Target, a rhodanese domain-containing protein from Hyphomicrobiales: MDQMTPRAPSSPTGELGENGIVDAATAREEALAGRLLLVDIRTPMEWQRTGVGDAAEAISLQDPSFLQKVLDLVGEDKSKAIAVICATGNRSSWLAGEMRRLGFHNIYDVNEGMMGSFSGPGWLGRGLPTERPA
Starting binder, a 91-residue minibinder: MDELEKKFEEFVKEFGDEIVKKLLKNTMEIFYLLDFGSSPDEIKKFIEKKMKVSPETADKVYELVLYFYESGNPELLLKLIVSYNFKKALQ

Predicted starting complex, target first:
Amino acid sequence: MDQMTPRAPSSPTGELGENGIVDAATAREEALAGRLLLVDIRTPMEWQRTGVGDAAEAISLQDPSFLQKVLDLVGEDKSKAIAVICATGNRSSWLAGEMRRLGFHNIYDVNEGMMGSFSGPGWLGRGLPTERPA
Amino acid sequence: MDELEKKFEEFVKEFGDEIVKKLLKNTMEIFYLLDFGSSPDEIKKFIEKKMKVSPETADKVYELVLYFYESGNPELLLKLIVSYNFKKALQ
Repeated sequence: MDQMTPRAPSSPTGELGENGIVDAATAREEALAGRLLLVDIRTPMEWQRTGVGDAAEAISLQDPSFLQKVLDLVGEDKSKAIAVICATGNRSSWLAGEMRRLGFHNIYDVNEGMMGSFSGPGWLGRGLPTERPA
Repeated sequence: MDELEKKFEEFVKEFGDEIVKKLLKNTMEIFYLLDFGSSPDEIKKFIEKKMKVSPETADKVYELVLYFYESGNPELLLKLIVSYNFKKALQ
């Protein structure tokens, strides 16, 4: 039995553990399996317009309590796998860097976003399920 | 430090944490209104109502947001506000 710290909750190869970027479909699968906290950081208006991914927690980056709400969801454990998603990757890419500097070393950017970018078609472009915001 | 960051720091010094938190909540919508071509008066009224601030404060908020918008770097304003709020949360 391997008692060494395993790799982060990401899969052993090619899924979560490389370069801090994850596609929307993989992020959804890992979140549904309970191995990843997926956070939709967009505004409430954006959530109303598109819905929120069915595996995502909606916590707006514009919420002054953003950081504490994320910490609450991971039980104050910064080593938990967290992915952030916005509309097109601009906000989430910057945020992932900031959170890494704050000690979140297992953080991932879904840089294709909800709407798509050069990195991919996005949550909506892939046809992944959405739900009404709570 | 560049002119944009200096402008933000001056705004924070003048108006304090409460107004900056309200700006955080509303910055993206103000940019959307600018993108849609809303008039200055419409945007200032939105700021007054949503941020519950005086017309004079709404003018200053509008000036700050417009300054970043016209600079071609509206995202920097959001980043500066979020970074400021993260630092305050850690104090």

The site on the target is a patch where helices meet loops. The helices offer Phe66, Leu67, Asn90, Arg91, Trp94, Leu95, Glu98, Arg101 and Leu102; the loops offer Thr43, Leu61, Gln62, Asp63 and Pro64. So there is a greasy, partly aromatic surface with charged and polar groups around it.

The starting binder meets this patch with two of its helices. From helix 2, Lys21, Leu24, Lys25 and Met28 lie along the loops, mostly against Gln62 and Pro64. From helix 5, Phe86 sits among Phe66, Leu67, Leu95 and Leu102, while Val82 and Lys79 cover Trp94. Glu75 hydrogen-bonds to Asn90, Asn85 to the backbone of Pro64, and Leu90 rests on Leu102.

Everything here about structure and binding is computed, not measured in a laboratory. Each mutant is compared with the parent, the best design so far, and replaces it only if it is predicted to bind better.

What happens to the starting binder with L24F/F86K, one mutation on helix 2 and one on helix 5?

Prediction: a large loss in affinity, so the parent stays. In the parent, Leu24 touches Gln62 and Pro64, and Phe86 fills the greasy spot formed by Phe66, Leu67, Leu95 and Leu102. The mutant has no reliably modelled placement, so its new contacts can't be read. Putting a charged lysine among nonpolar side chains is a likely contributor, but the two mutations come together and the blame can't be divided.

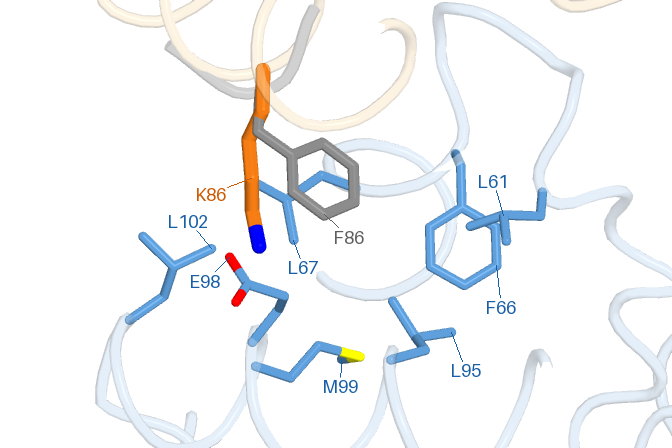
F86K on helix 5, laid onto the earlier design's pose, with the old side chain gray, the new one orange and target residues including Phe66, Leu67, Leu95 and Leu102 blue. Only one of the repeated predictions is pictured each time, with dashes for its possible hydrogen bonds; some don't hold up in repeat predictions, and the text doesn't count them.

Next, a small change on helix 5: what does V82I do?

Prediction: affinity stays about level, and the parent is kept. Val82 lies against the target's Leu61 and Trp94, and Ile82 does the same. Both side chains are nonpolar and differ little in size, which probably explains why the swap is neutral.

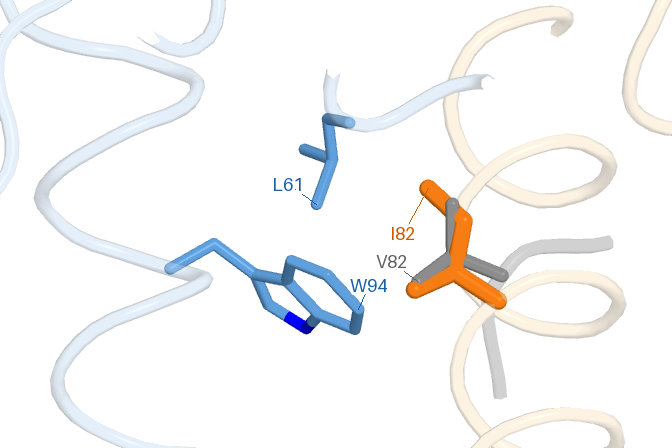
V82I beside the target's Leu61 and Trp94.

On helix 2, E29Q removes a negative charge but keeps nearly the same shape. Does the charge matter?

Prediction: no real change, and the parent stays. Glu29 has only a slight contact with the target's Met45, and Gln29 has no lasting contact at all. With so little interaction to lose, a neutral result is what one might expect.

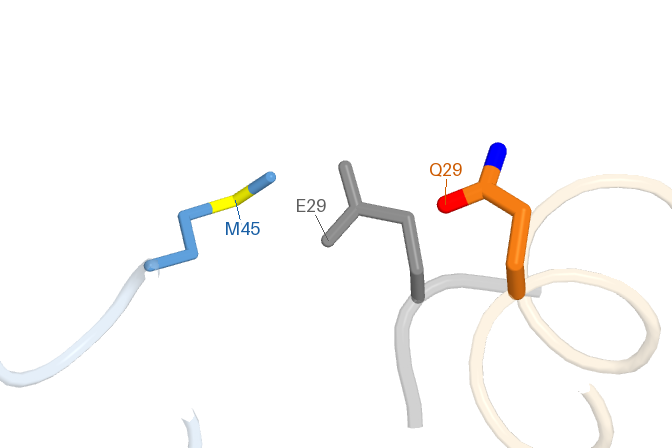
E29Q on helix 2, near the target's Met45.

Now the charge is reversed near the end of helix 5. How does K87D fare?

Prediction: a gain in affinity, and this mutant becomes the parent. Lys87 has no stable partner on the target, whereas Asp87 forms a salt bridge with Arg101. Attraction between opposite charges may well contribute to the gain.

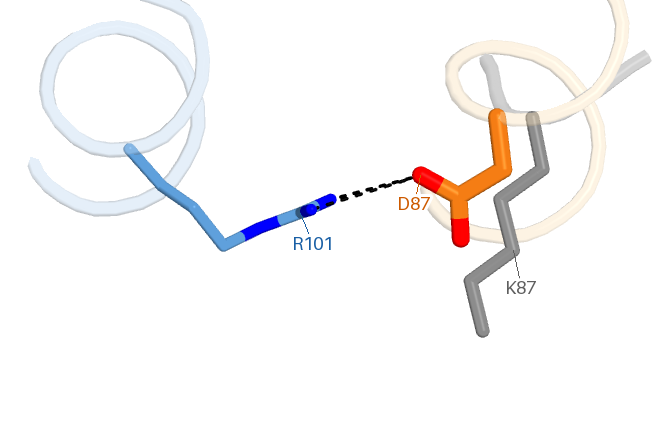
K87D on helix 5, facing the target's Arg101.

With Asp87 now in the parent, what does F36I do at the far end of helix 2?

Prediction: predicted affinity barely moves, so the parent is unchanged. Neither Phe36 nor Ile36 holds a stable contact with the target. The interface seems not to depend on this side chain directly.

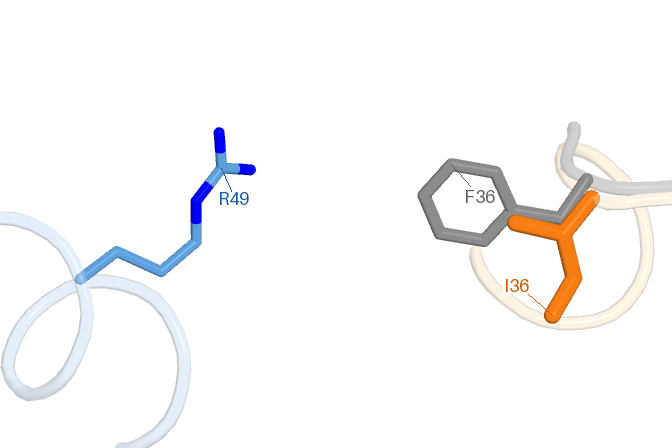
F36I on helix 2, with the target's Arg49 as the nearest residue drawn.

Two lysines change at once in K25S/K79R, the first on helix 2 and the second on helix 5. Better or worse?

Prediction: predicted affinity rises, and both mutations are carried forward. The contacts don't explain why. Lys25 rests against Pro64, while Ser25 only grazes Gln62 and Pro64. Lys79 hydrogen-bonds to Asn90 and covers Trp94; Arg79 keeps the Trp94 contact, but its hydrogen bond is absent from this model. Nor can the gain be assigned to either mutation alone.

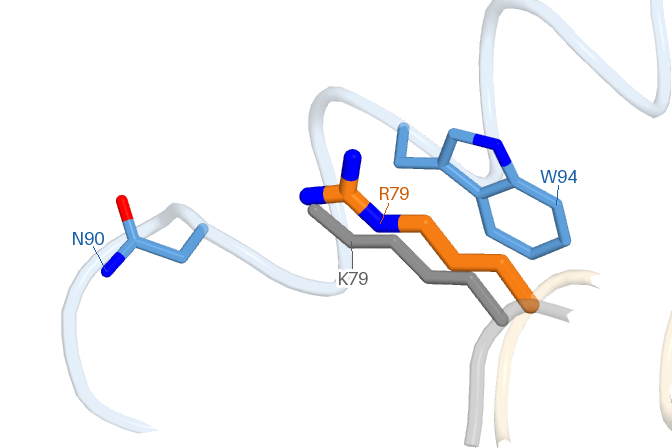
K79R on helix 5, next to the target's Asn90 and Trp94.

L24F/D87Y puts an aromatic ring on helix 2 and another on helix 5. Does the added bulk help?

Prediction: a large loss, so the parent remains. Leu24 lies on Gln62 and Pro64 and makes a hydrogen bond to Gln62 through its own backbone. Phe24 touches more of the loop, namely Leu61, Gln62, Asp63 and Pro64, but that backbone bond is gone. Asp87 gives up its salt bridge with Arg101, and Tyr87 finds no stable partner. Asn85 also loses its hydrogen bond to the backbone of Pro64. The larger ring at position 24 may fit this loop poorly, though the pair can't be separated.

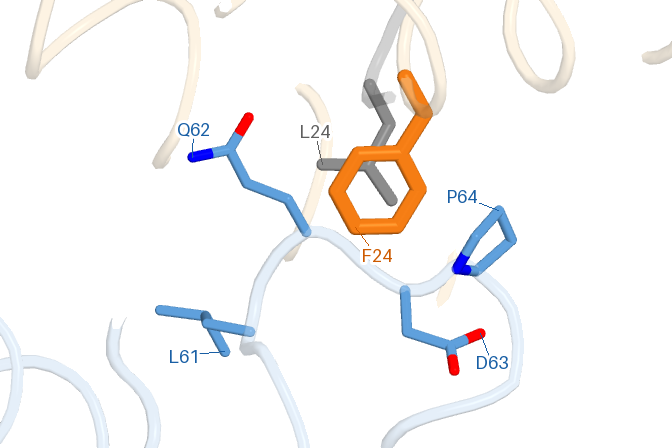
L24F on helix 2, against the target's Leu61, Gln62, Asp63 and Pro64.

Away from the two contacting helices, helix 4 carries L66N. Does a polar side chain there change binding?

Prediction: affinity is essentially unchanged, and the parent is kept. Neither Leu66 nor Asn66 reaches the target, which is the simplest reason for the flat result.

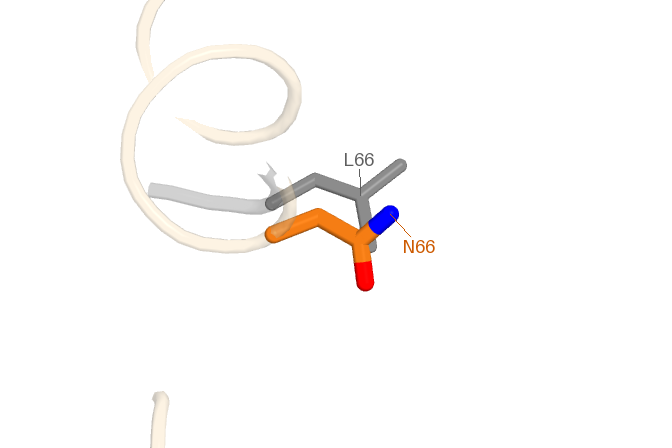
L66N on helix 4, where no target residue is close enough to be drawn.

Y32E/F46Y alters two more aromatic residues, one on helix 2 and one on helix 3. What follows?

Prediction: a gain, and the double mutant becomes the parent. Neither position has a stable contact with the target before or after, so any benefit is presumably indirect. The contacts do shift nearby: Met28 now lies against Arg91 as well and makes a backbone hydrogen bond to Gln62, while Leu24 loses its own. Which mutation matters more is unknown.

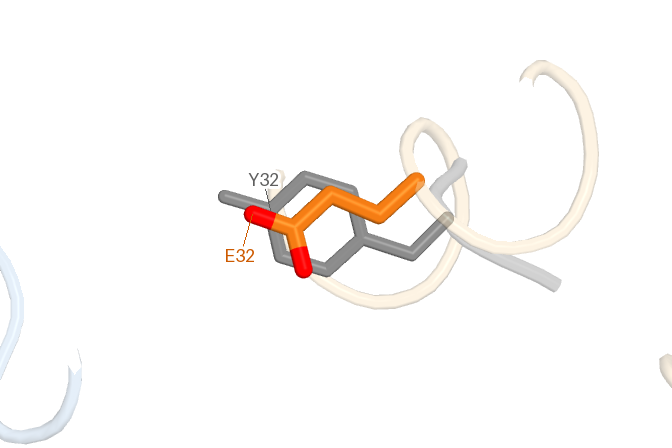
Y32E on helix 2, where no target residue is close enough to be drawn.

What if position 87 becomes positive again, this time as arginine, in P40A/D87R? Residue 40 is on helix 3.

Prediction: no meaningful change, so the parent stays. Pro40 and Ala40 both lack stable target contacts. Asp87 has its salt bridge with Arg101 but also sits near Glu98, which carries the same negative charge; Arg87 has neither interaction. Phe86 also loses its contact with Glu98. Perhaps the lost attraction and the relieved repulsion roughly cancel.

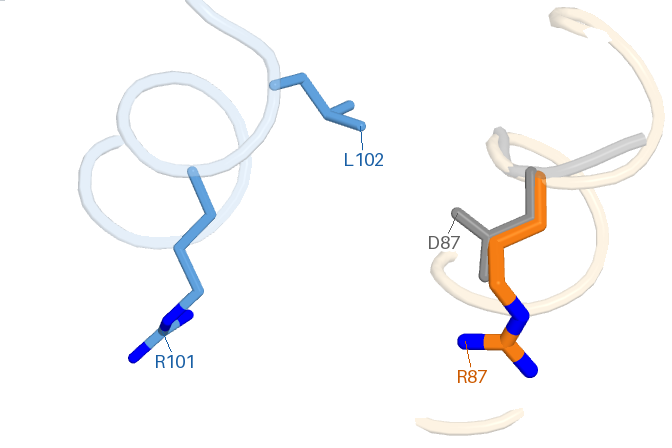
D87R in the P40A/D87R mutant, near the target's Arg101 and Leu102.

Back on helix 2, M28P swaps a long, flexible side chain for a compact ring. Does the interface tolerate it?

Prediction: predicted affinity falls, and the parent is kept. Met28 covers Thr43, Gln62 and Arg91 and hydrogen-bonds to Gln62 through its backbone. Pro28 touches only Gln62, without that bond, and Asn85 loses its hydrogen bond to the backbone of Pro64. The smaller side chain probably leaves part of the loop uncovered.

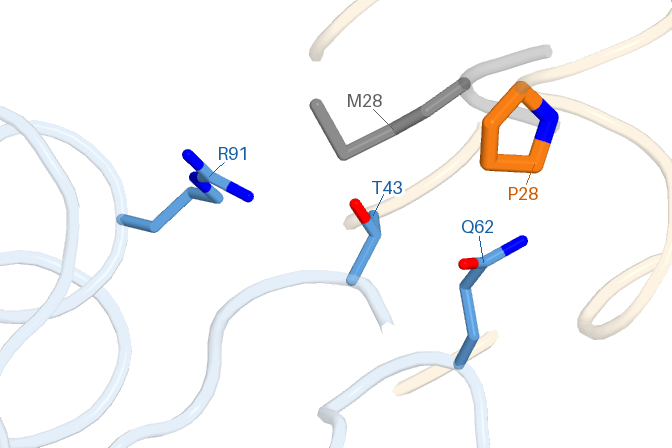
M28P on helix 2, by the target's Thr43, Gln62 and Arg91.

How does D87R behave alone, without the helix 3 mutation?

Prediction: again about level with the parent, which stays. As in the double mutant, Arg87 gives up both the salt bridge with Arg101 and the closeness to Glu98. The salt bridge therefore doesn't look essential in this parent, which tempers the explanation offered for K87D, a mutation made in a different background.

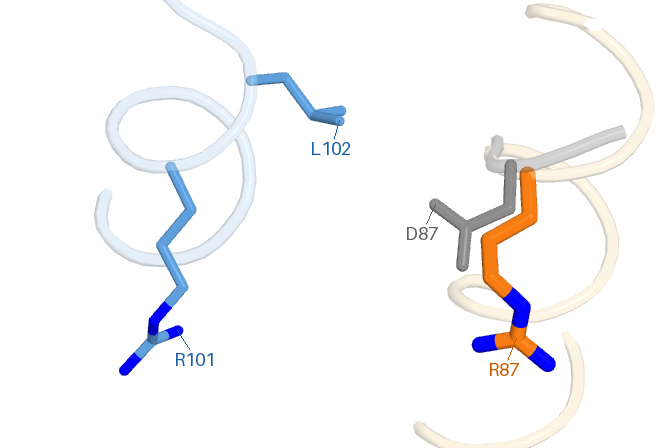
D87R as a single mutation, near the target's Arg101 and Leu102.

E29D keeps the negative charge on helix 2 but shortens the side chain. Is charge enough?

Prediction: a loss in affinity, and the parent holds. In this parent Glu29 hydrogen-bonds to Gln62, and Asp29 has no stable contact. The shorter side chain probably can't reach. The backbone hydrogen bond to Gln62 also moves from Met28 to Leu24, and Asp87 is no longer close to Glu98. The earlier E29Q was neutral, but there Glu29 had almost no contact to give up.

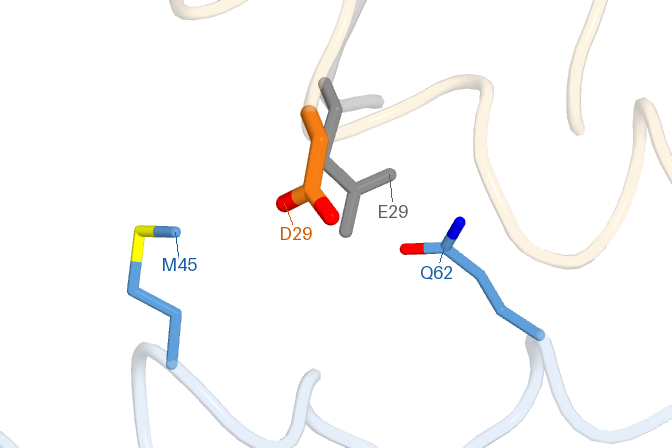
E29D on helix 2, with the target's Met45 and Gln62.

Near the start of helix 1, what does L4F do?

Prediction: affinity holds steady, so the parent doesn't change. Neither Leu4 nor Phe4 meets the target. A salt bridge does appear between the binder's Glu32 and the target's Arg49, yet it brings no predicted benefit, and the contacts don't show why.

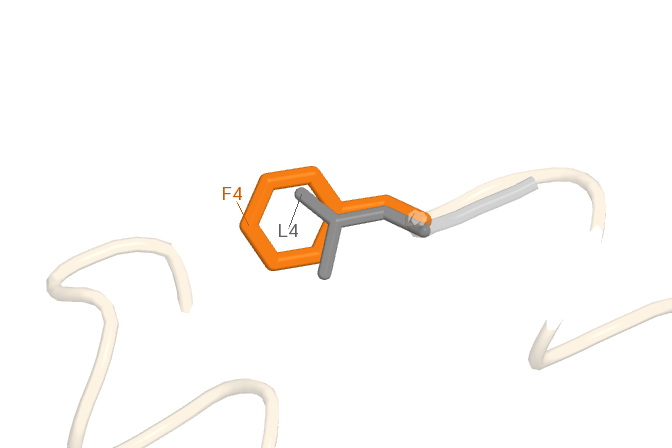
L4F on helix 1, where no target residue is close enough to be drawn.

Position 28 again, now with a large aromatic side chain: what about M28Y?

Prediction: a loss, and the parent is retained. Tyr28 still covers Thr43, Gln62 and Arg91, and even adds a hydrogen bond to Arg91. But the backbone hydrogen bond to Gln62 passes from residue 28 to Leu24, Asn85 loses its bond to the backbone of Pro64, and Asp87 moves away from Glu98. Tyrosine's greater bulk may disturb the neighboring contacts.

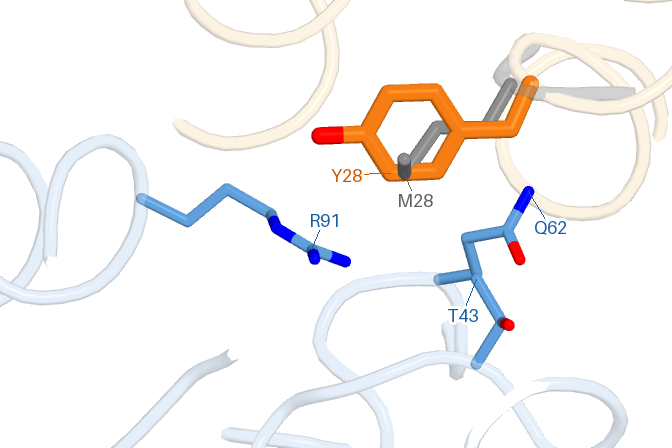
M28Y on helix 2, by the target's Thr43, Gln62 and Arg91.

Last, F15E/M28P combines a new charge on helix 1 with proline on helix 2. What is the combined effect?

Prediction: a large loss, and the parent stays. Phe15 and Glu15 both lack stable target contacts. Pro28 now only brushes Gln62, and three other contacts vanish: Lys21 against Pro64, Glu29 with Gln62, and Asn85 with the backbone of Pro64. M28P alone gives a smaller loss, so F15E probably adds harm, and does so indirectly.

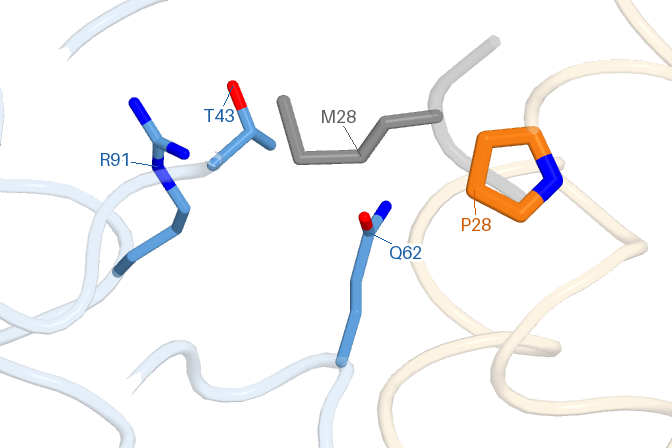
M28P in the F15E/M28P mutant, by the target's Thr43, Gln62 and Arg91.

The best design is therefore the parent that came out of Y32E/F46Y. It differs from the start by K25S, Y32E, F46Y, K79R and K87D, and its predicted affinity is far higher.

Final binder: MDELEKKFEEFVKEFGDEIVKKLLSNTMEIFELLDFGSSPDEIKKYIEKKMKVSPETADKVYELVLYFYESGNPELLLRLIVSYNFDKALQ

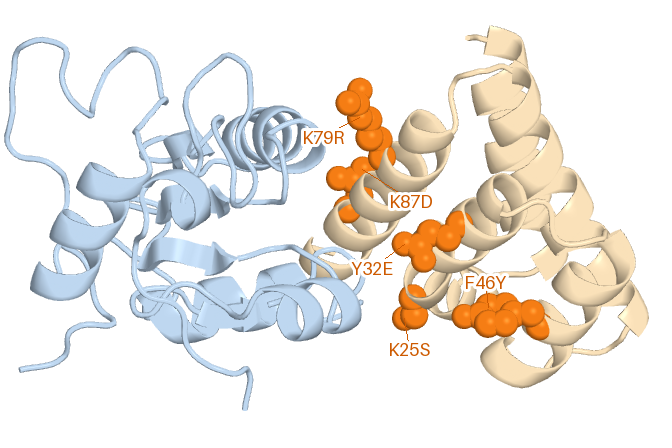
The whole final complex, with the target pale blue, the binder pale orange and the side chains that differ from the start shown as orange spheres.

In the final model, Ser25 hydrogen-bonds to Gln62, Arg79 hydrogen-bonds to Asn90 while covering Trp94, and Ser83 hydrogen-bonds to Glu98. These sit alongside the contacts already described.

What does this target want from a binder? The predictions favor two helices with different jobs. The one facing the helical patch needs nonpolar side chains at its center. Phe86 sits among Phe66, Leu67, Leu95 and Leu102, and a lysine there is best avoided, although it was tried only alongside L24F. Position 82, against Leu61 and Trp94, accepts valine or isoleucine equally well. Position 79 suits a long, positively charged side chain that can lie over Trp94; arginine is in the best design, but its advantage over lysine is not isolated.

The helix facing the loops needs a closer fit around Gln62 and Pro64. Leucine is the safer choice at 24, since both mutants carrying phenylalanine lose heavily, each with a second mutation present. Methionine is favored at 28, where proline and tyrosine both cost affinity. Once Glu29 is bonded to Gln62, its length matters as well as its charge, and aspartate is a poor substitute. Asn85, on the other helix, helps hold the same loop through the backbone of Pro64; it was never mutated, but its bond is missing from several of the weaker mutants.

Position 87 calls for more caution. Aspartate improves on lysine in the early background, yet arginine matches aspartate later, so a salt bridge with Arg101 is useful at most, not a requirement. Positions away from the target, such as 4, 36 and 66, tolerate the changes tried, but distance is no guarantee: Y32E/F46Y helps without touching the target, and F15E appears to do harm.